The target is UPF0235 protein ENJ57_07570 from Alphaproteobacteria.

Target sequence: MPAPAPVFSVLSDGLRLSIRLTPKSSRDAIDGVVALADGQKVLRARVRAVPEKGKANTALIRLLAKTLKLPRSQVTLASGATSRIKTVKLEGDPARLRPGVETMLSRLAQETGS

Starting antibody Fv, with heavy and light chains each numbered sequentially: VH: EVQLVQSGPELKKPGASVKVSCKASGYTFTDYYMNWVRQAPGQGLEWMGWINTKTGKPTYADDFKGRFVFSLDTSVSTAYLQISSLKAEDTAVYYCERSSTGANWGQGTLVTVSS VL: DIQVTQSPSSLSASVGDRVTITCITSTDIGFGLNWYQQKPGKVPKLLISGASRLQPGVPSRFSGSGSGTDFTLTISSLQPEDVATYYCLQLTFLSSTFGQGTKVEIK

Predicted complex (target, then binder):
């Protein structure tokens, strides 16, 4: 059986993504997978929105939903509301969500590794 | 050890109803969605839809909206397919399939609709 | 809806031949494509997931390739036990669609 990608874990009703979010950036973008100082791997994301009043979190949810072509209602913040390290839940059948996330990760690796 | 055991073959007349069962074992039933797949004699596979086994919410392919109903009894780890107002063209083998890697299929249930 | 066109519909080849089956989708599905083998009277068996990931226990003569809209299943050296119908399945968030199937026979 293939191993899951380090940036996500499989749930019975979805996937859970680990995100490092940088607010107040020049653009809204998902930049690829990075390792944190402790070796944990996360998906690096940037948003223009400021961190105050949950604006950066809302922008992250919009960015992920757009990138993965999911309804926004199926992308929710699971933890890290006041932290740059966040957990986002994608709701749905993992068997269909996983290929979508893996496609995104593969395309991001091609863009950064070229 | 994952097993999906389906109910036996059914012979029905047009206009009747049938309920096919798919009993799961060897895993936590509510951890995986369940797909239903149809294969008419001599024909290819058709995806019918799936059911979220945690919530009971079904999703149907366009051609299967209407007379086809997915349901569950989680107390006995069983998924059901009910077909109402049976037509001759409903004659097929119906499979349940655990929605994971696509590796776990029930043995199939032949439903024959004949006058 | 996502259309899946599988070709050829049937083929006949000799033991040892290289066999190639293709699926073309109407829209970009990334790597969201599985390949199945169904022998006469049997349930479908998953061969390949994620376009190219060979399943445990599947002989290495089977391989899958492609991404986006064009996908290929290859049997590098056809064996007598490979007589079957082969199906691709697209998997997206909203739906799945099987290809029409390719019946492989040995002459």
């Amino acid at each position: 059986m293939p191993a899951p990608a380090p940036v996500f874990s499989v749930l019975s009703d979805g996937l859970r993504l680990s995100i490092r979010l940088t607010p107040k950036s020049s653009r809204d973008a998902i930049d690829g997978v990075v390792a944190l100082a402790d070796g944990q791997k996360v998906l690096r994301a940037r948003v223009r929105a400021v961190p105050e009043k949950g604006k950066a979190n809302t922008a992250l949810i919009r960015l992920l939903a757009k990138t993965l072509k999911l309804p926004r209602s199926q992308v929710t913040l699971a933890s890290g509301a006041t932290s740059r390290i966040k957990t986002v839940k994608l709701e749905g059948d993992p068997a269909r969500l996983r290929p979508g996330v893996e496609t995104m990760l593969s395309r991001l690796a091609q863009e950064t590794g070229s | 050890e994952v097993q999906l055991v389906q109910s036996g073959p059914e012979l029905k007349k047009p206009g009747a109803s049938v309920k096919v069962s798919c009993k799961a074992s060897g895993y936590t039933f509510t951890d995986y969605y369940m797909n239903w797949v149809r294969q008419a004699p001599g024909q290819g596979l058709e995806w019918m839809g799936w059911i979220n086994t945690k919530t009971g919410k079904p999703t149907y392919a366009d051609d299967f909206k209407g007379r086809f109903v997915f349901s569950l009894d989680t107390s006995v780890s069983t998924a059901y397919l009910q077909i109402s107002s049976l037509k001759a063209e409903d004659t097929a083998v119906y499979y349940c399939e655990r929605s994971s890697t696509g590796a776990n299929w029930g043995q199939g249930t032949l439903v024959t609709v004949s006058s | 809806d996502i259309q899946v066109t599988q070709s050829p519909s049937s083929l006949s080849a000799s033991v040892g031949d290289r066999v190639t089956i293709t699926c073309i989708t109407s829209t970009d599905i990334g790597f969201g494509l599985n390949w199945y083998q169904q022998k006469p009277g049997k349930v479908p068996k998953l061969l390949i997931s994620g376009a190219s990931r060979l399943q445990p226990g599947v002989p290495s003569r089977f391989s899958g390739s492609g991404s986006g809209t064009d996908f290929t299943l290859t049997i590098s050296s056809l064996q007598p036990e490979d007589v079957a119908t082969y199906y691709c399945l697209q998997l997206t968030f909203l739906s799945s669609t099987f290809g029409q199937g390719t019946k492989v026979e040995i002459k």

All structures and binding outcomes here are predicted by modeling, not measured.

Consider proline in place of light Asp28, which forms a salt bridge with target Arg107, together with valine in place of light Leu91, which grazes target Ala95 and Arg96. This mutant is predicted to bind worse than the starting design, our initial reference. Valine packs against Arg96, but proline makes no steady contact. The lost charge pair may be responsible, though the edits are not separated.

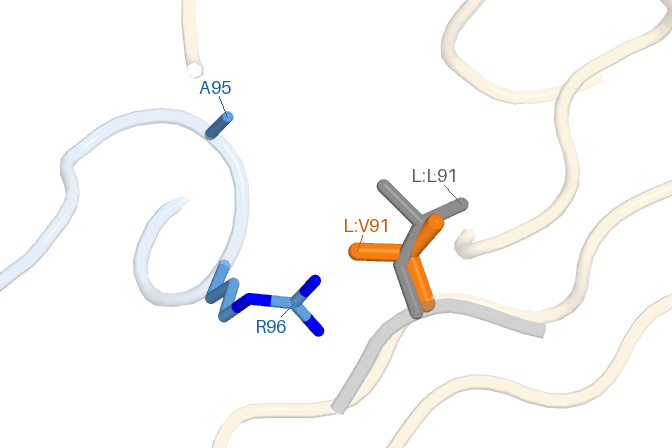
Valine in place of light Leu91 near target Ala95 and Arg96, with the old side chain gray, the new orange and the target blue. The close-ups each come from a single predicted structure, whose polar contacts are dashed; the discussion ignores those that don't recur across predictions.

Light Phe93, in CDR-L3, rests against target Leu70, Pro71, Gln74 and Leu97, and light Ser95 makes a backbone hydrogen bond to target Arg96. Introduced together, leucine in place of Phe93 and proline in place of Ser95 are a large setback for predicted binding. No reliable pose emerges. Leucine may underfill the patch, or proline may distort the loop.

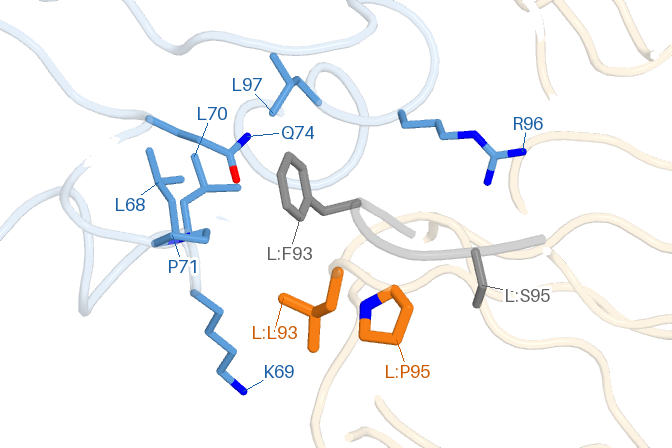
Leucine at light 93 and proline at light 95, with target residues including Leu70, Pro71 and Arg96.

Take leucine in place of light Phe31, a CDR-L1 residue that lies against helical target residues Thr103 and Ser106 and has a backbone hydrogen bond to Thr103. The edit improves predicted binding, and the mutant becomes the reference. Leucine keeps the bond and packs against target Glu102 and Thr103, suggesting that a branched side chain fits this helix better than a flat ring.

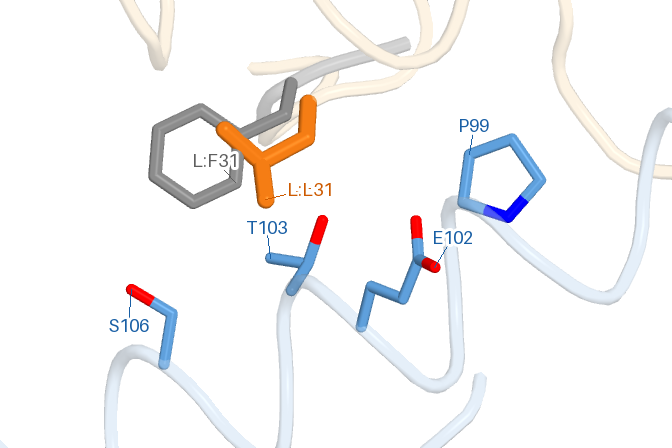
Leucine in place of light Phe31, with target Pro99, Glu102, Thr103 and Ser106.

Light Gly30 only skims target Thr103 and Arg107, beside the helix contact of light Leu31. If threonine in place of Gly30 and glutamine in place of Leu31 are tested together, the mutant should come out far behind the reference. It finds no dependable pose. Crowding at 30 and polarity at 31 are both plausible causes.

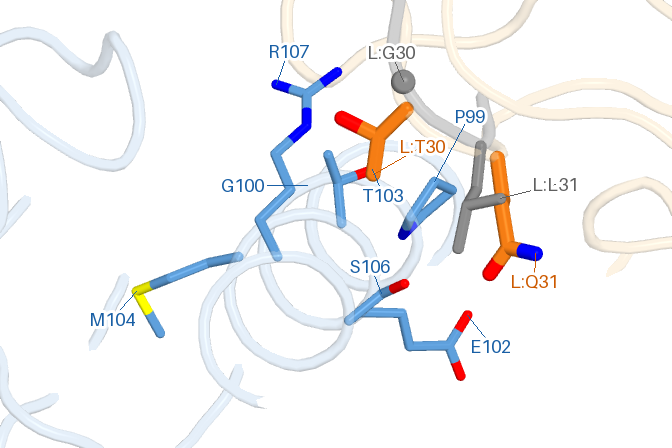
Threonine at light 30 and glutamine at light 31, laid onto the earlier pose near target Thr103 and Arg107.

Light Leu91 packs against target Arg96 in the current reference. Relative to it, isoleucine in place of Leu91 is predicted to bind better, and is carried forward. The contact partner is unchanged, so the contacts do not explain the gain. Branching nearer the backbone may improve the fit.

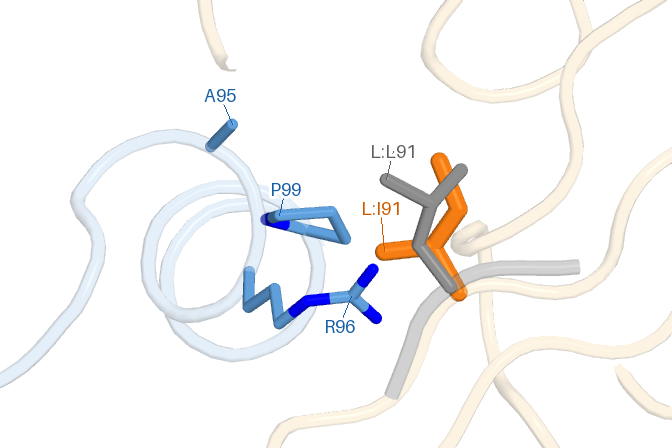
Isoleucine in place of light Leu91, with target Ala95, Arg96 and Pro99.

Consider phenylalanine in place of light Leu31, which touches target Glu102 and Thr103, with glutamate in place of light Ile91, which touches target Arg96. Predicted binding falls sharply, and no convincing pose remains. The starting design accommodates Phe31, so suspicion falls on burying a charge at 91, although that edit is not tested alone.

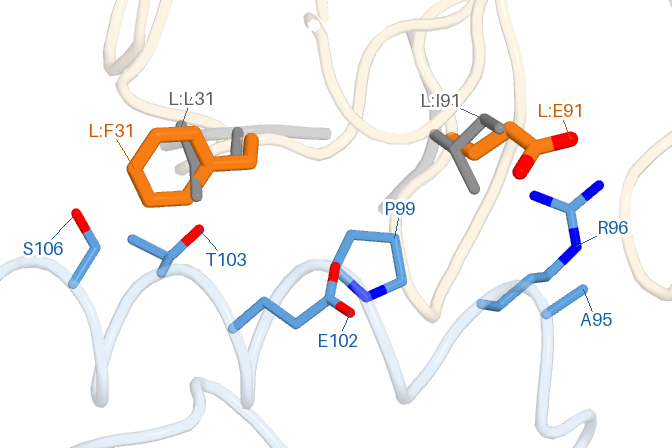
Phenylalanine at light 31 and glutamate at light 91, laid onto the earlier pose near target Arg96 and Thr103.

Heavy Tyr33 packs on target Gly92 and Asp93, while light Arg53 pairs with target Glu102 but sits near the like charge of target Arg98. Introduced together, phenylalanine in place of Tyr33 and lysine in place of Arg53 improve predicted binding, and both join the reference. The packing and salt bridge persist, the close approach to Arg98 disappears, and light Asp28 gains a backbone hydrogen bond to target Lys69. Reduced repulsion may help, but neither edit can be credited alone.

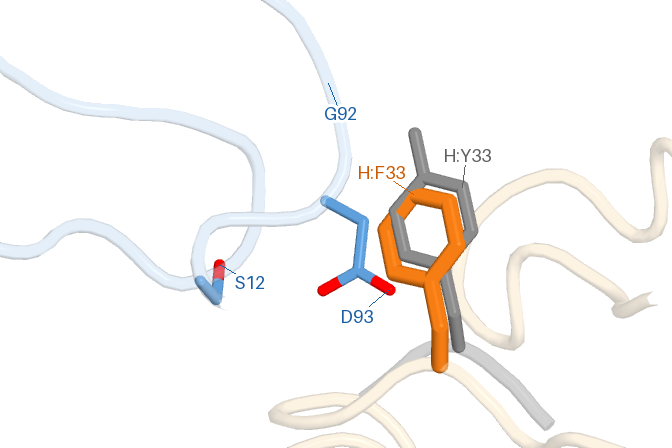
Phenylalanine in place of heavy Tyr33, with target Ser12, Gly92 and Asp93.

Take tyrosine in place of light Phe93, the ring on target Leu70, Pro71, Gln74 and Leu97. It greatly weakens predicted binding. The pose shifts, moving the ring to target Leu68 and Lys69. Heavy Lys57 gains a salt bridge to target Glu91, but light Asp28 and Leu31 lose their backbone hydrogen bonds. The largely nonpolar patch seems to tolerate a hydroxyl at the ring's tip poorly.

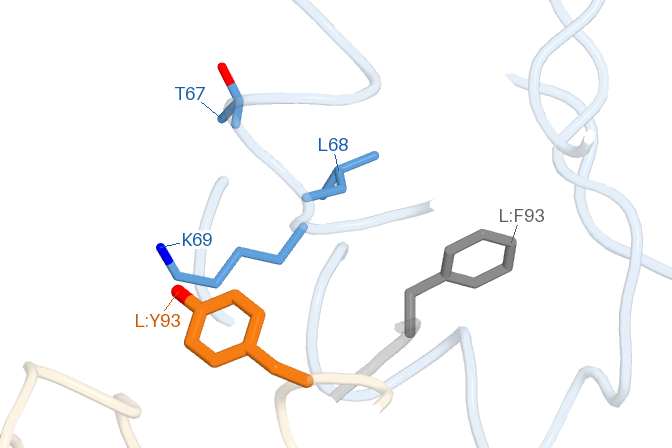
Tyrosine in place of light Phe93 near target Thr67, Leu68 and Lys69, with the old binder laid onto the new pose.

Heavy Asn35 now makes only marginal contact with target Arg96. If aspartate is tested in its place, the mutant should bind worse than the reference. Aspartate forms a salt bridge with Arg96 but also approaches target Asp93, and light Thr92 loses its backbone hydrogen bond to Arg96. These costs apparently outweigh the new charge pair.

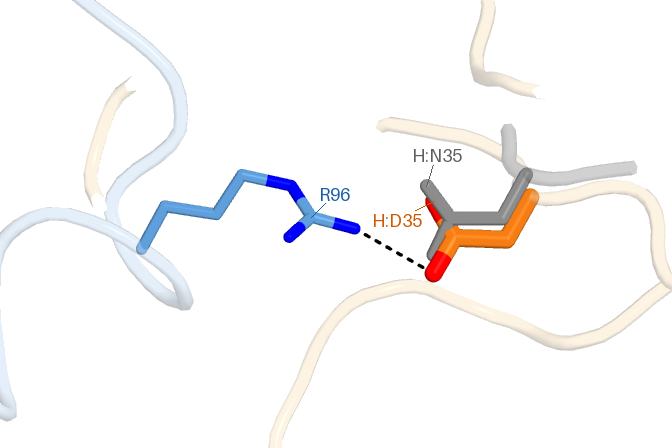
Aspartate in place of heavy Asn35, with target Arg96.

Light Leu94 has no stable contact with the target. Relative to the reference, alanine in its place is predicted to bind about the same, and is not kept. Alanine makes no lasting contact either, so this side chain probably contributes little.

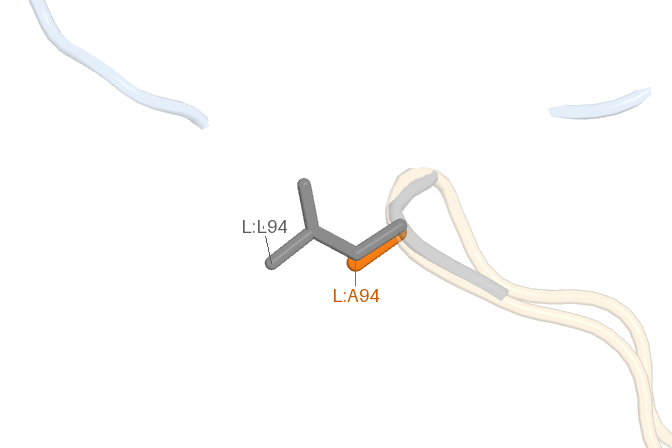
Alanine in place of light Leu94, with no target residue close enough to draw.

Consider histidine in place of light Leu31, which packs on target Thr103 and bonds to it through the backbone. Predicted binding is far worse. Histidine scarcely reaches Thr103, and light Asp28 loses its links to target Lys69 and Arg107. Since phenylalanine holds this site in the starting design, polarity is a likelier problem than the ring itself.

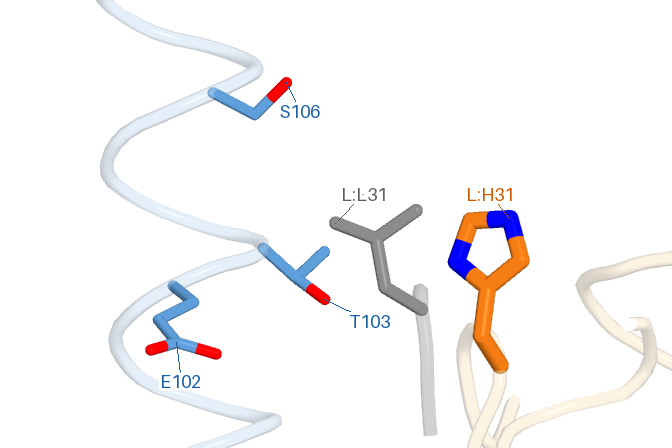
Histidine in place of light Leu31, with target Glu102, Thr103 and Ser106.

Light Ser96 hydrogen-bonds to target Arg96. Introduced into this binder, glycine in its place is a setback for predicted binding. The bond vanishes and little contact remains, suggesting that the serine hydroxyl helps hold the arginine.

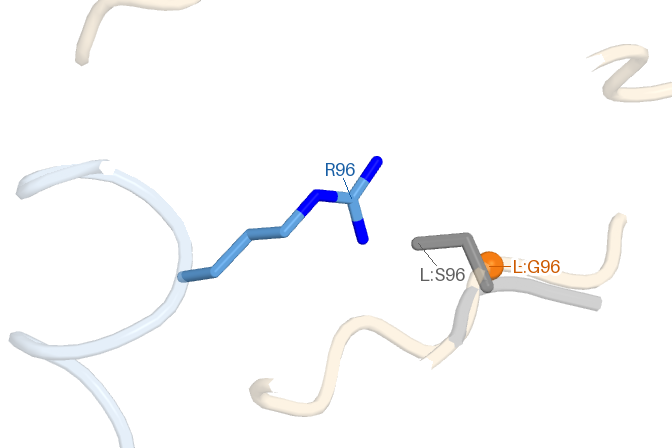
Glycine in place of light Ser96, with target Arg96.

Take glycine in place of light Leu31, the residue packed against target Thr103. It lowers predicted binding, though less than histidine does. The backbone hydrogen bond survives without the packing, so leucine's nonpolar bulk appears to add something of its own.

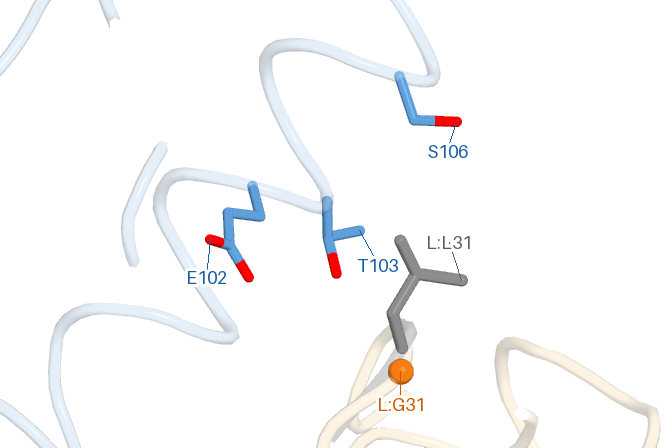
Glycine in place of light Leu31, with target Glu102, Thr103 and Ser106.

Light Phe93 covers target Leu70, Pro71, Gln74 and Leu97. If tryptophan is tested in its place, predicted binding should come out about level with the reference, which is retained. Tryptophan keeps this packing except on Leu97 and hydrogen-bonds to the backbone of target Lys69, while heavy Asp31 leaves target Ser12. Gains and losses seem to balance, and size alone is unlikely to explain the tyrosine result.

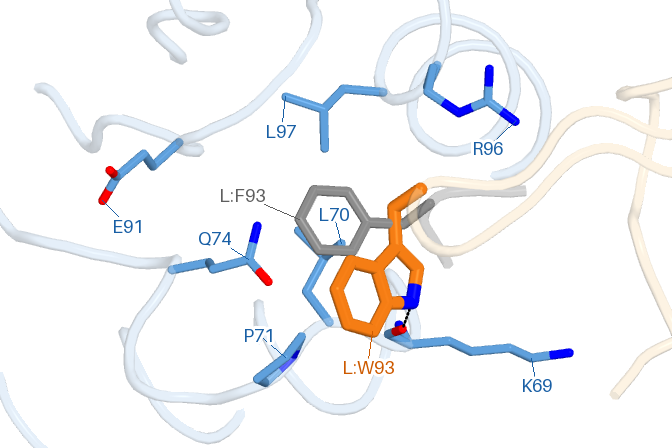
Tryptophan in place of light Phe93, with target residues including Lys69, Leu70, Pro71 and Gln74.

Light Thr92 makes a backbone hydrogen bond to target Arg96. Relative to the reference, tyrosine in its place is predicted to bind far worse. It only brushes target Leu68, Lys69, Arg96 and Gly100. Despite new heavy-chain contacts, light Leu31 loses its packing on target Thr103 and light Phe93 on target Pro71. The bulky ring probably displaces these neighbors.

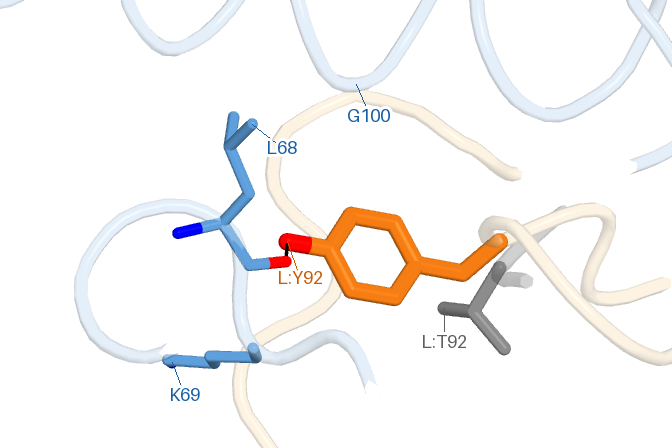
Tyrosine in place of light Thr92, with target Leu68, Lys69 and Gly100.

Consider valine in place of heavy Ser99, the CDR-H3 residue that hydrogen-bonds to target Asp93. Predicted binding drops steeply. Valine sits loosely by target Asp93 and Ala95 and has no hydroxyl to offer, probably leaving the carboxylate short of a partner.

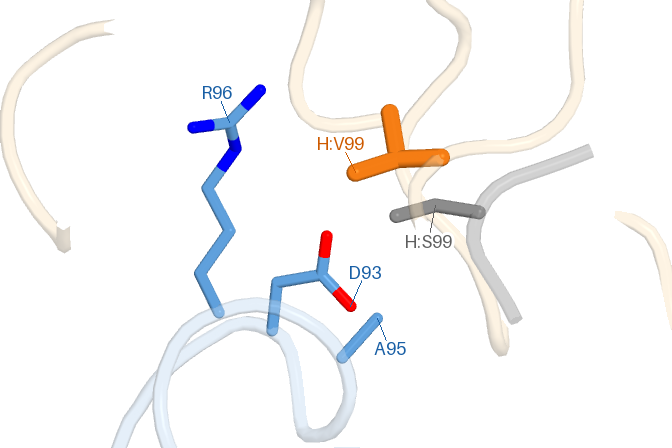
Valine in place of heavy Ser99, with target Asp93, Ala95 and Arg96.

Light Gly32 lightly touches target Pro99. Introduced here, arginine in its place is a major setback for predicted binding. It hydrogen-bonds to the backbone of target Leu68, while heavy Asp31 loses target Ser12. The contacts explain little of so large a drop, but bulk and positive charge may sit badly near target Lys69 and Arg96.

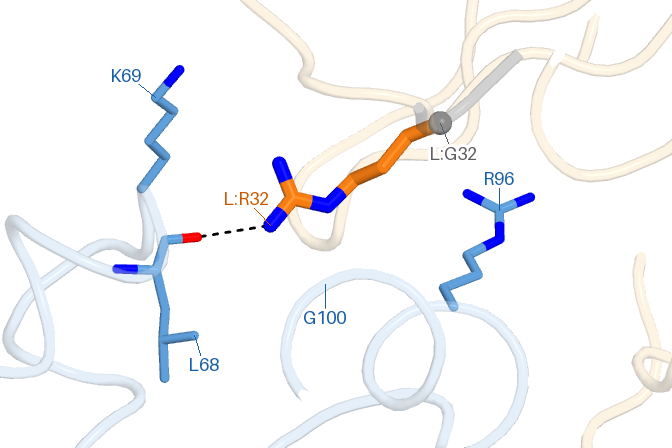
Arginine in place of light Gly32 near target Leu68, Lys69, Arg96 and Gly100, with the old binder laid onto the new pose.

Take glutamine in place of light Ser96, a hydrogen-bond partner of target Arg96. It greatly reduces predicted binding. Glutamine packs on the arginine without bonding to it, and although heavy Asn35 picks up such a bond, heavy Asp31 loses target Ser12. Together with glycine, this suggests the site needs a short polar side chain.

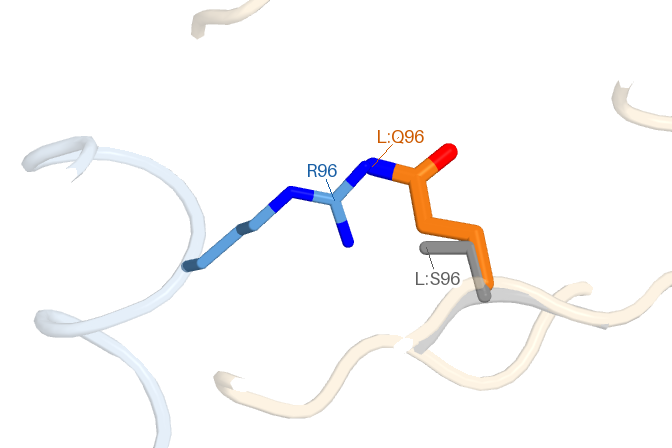
Glutamine in place of light Ser96, with target Arg96.

The best design overall carries heavy Phe33 and light Leu31, Lys53 and Ile91. It has a confidently modeled interface and is predicted to bind far better than the start.

Final sequence: VH: EVQLVQSGPELKKPGASVKVSCKASGYTFTDYFMNWVRQAPGQGLEWMGWINTKTGKPTYADDFKGRFVFSLDTSVSTAYLQISSLKAEDTAVYYCERSSTGANWGQGTLVTVSS VL: DIQVTQSPSSLSASVGDRVTITCITSTDIGLGLNWYQQKPGKVPKLLISGASKLQPGVPSRFSGSGSGTDFTLTISSLQPEDVATYYCLQITFLSSTFGQGTKVEIK

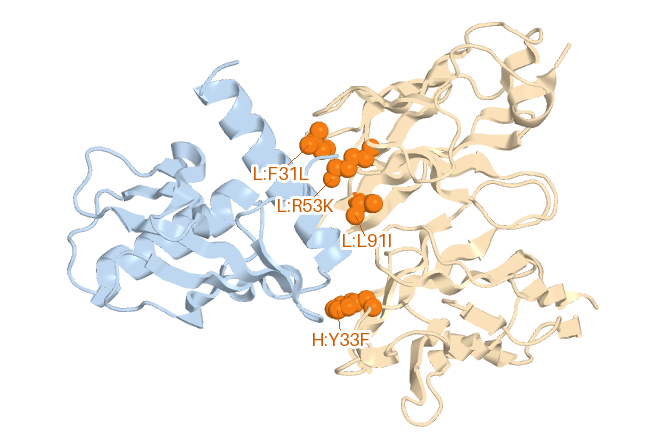
The final complex, with the target pale blue, the binder pale orange and side chains that differ from the start as orange spheres.

The predictions favor a binder that surrounds target Arg96 with packing from heavy Trp50 and light Ile91, backbone hydrogen bonds from light Thr92 and Ser95, and the small hydroxyl of light Ser96. Nearby, target Asp93 is best met by heavy Ser99, with an aromatic ring at heavy 33. The patch around target Leu70 and Pro71 suits phenylalanine or tryptophan at light 93, and target Thr103 suits leucine at light 31. Salt bridges from light Asp28 to target Arg107 and light Lys53 to target Glu102 accompany the best design, though neither is tested alone.

The predictions disfavor tyrosine at light 93, polar or missing side chains at light 31, bulky replacements at light 32 and 92, and loss of either serine hydroxyl at heavy 99 or light 96. They also argue against an acid at heavy 35, where pairing with target Arg96 brings it close to target Asp93.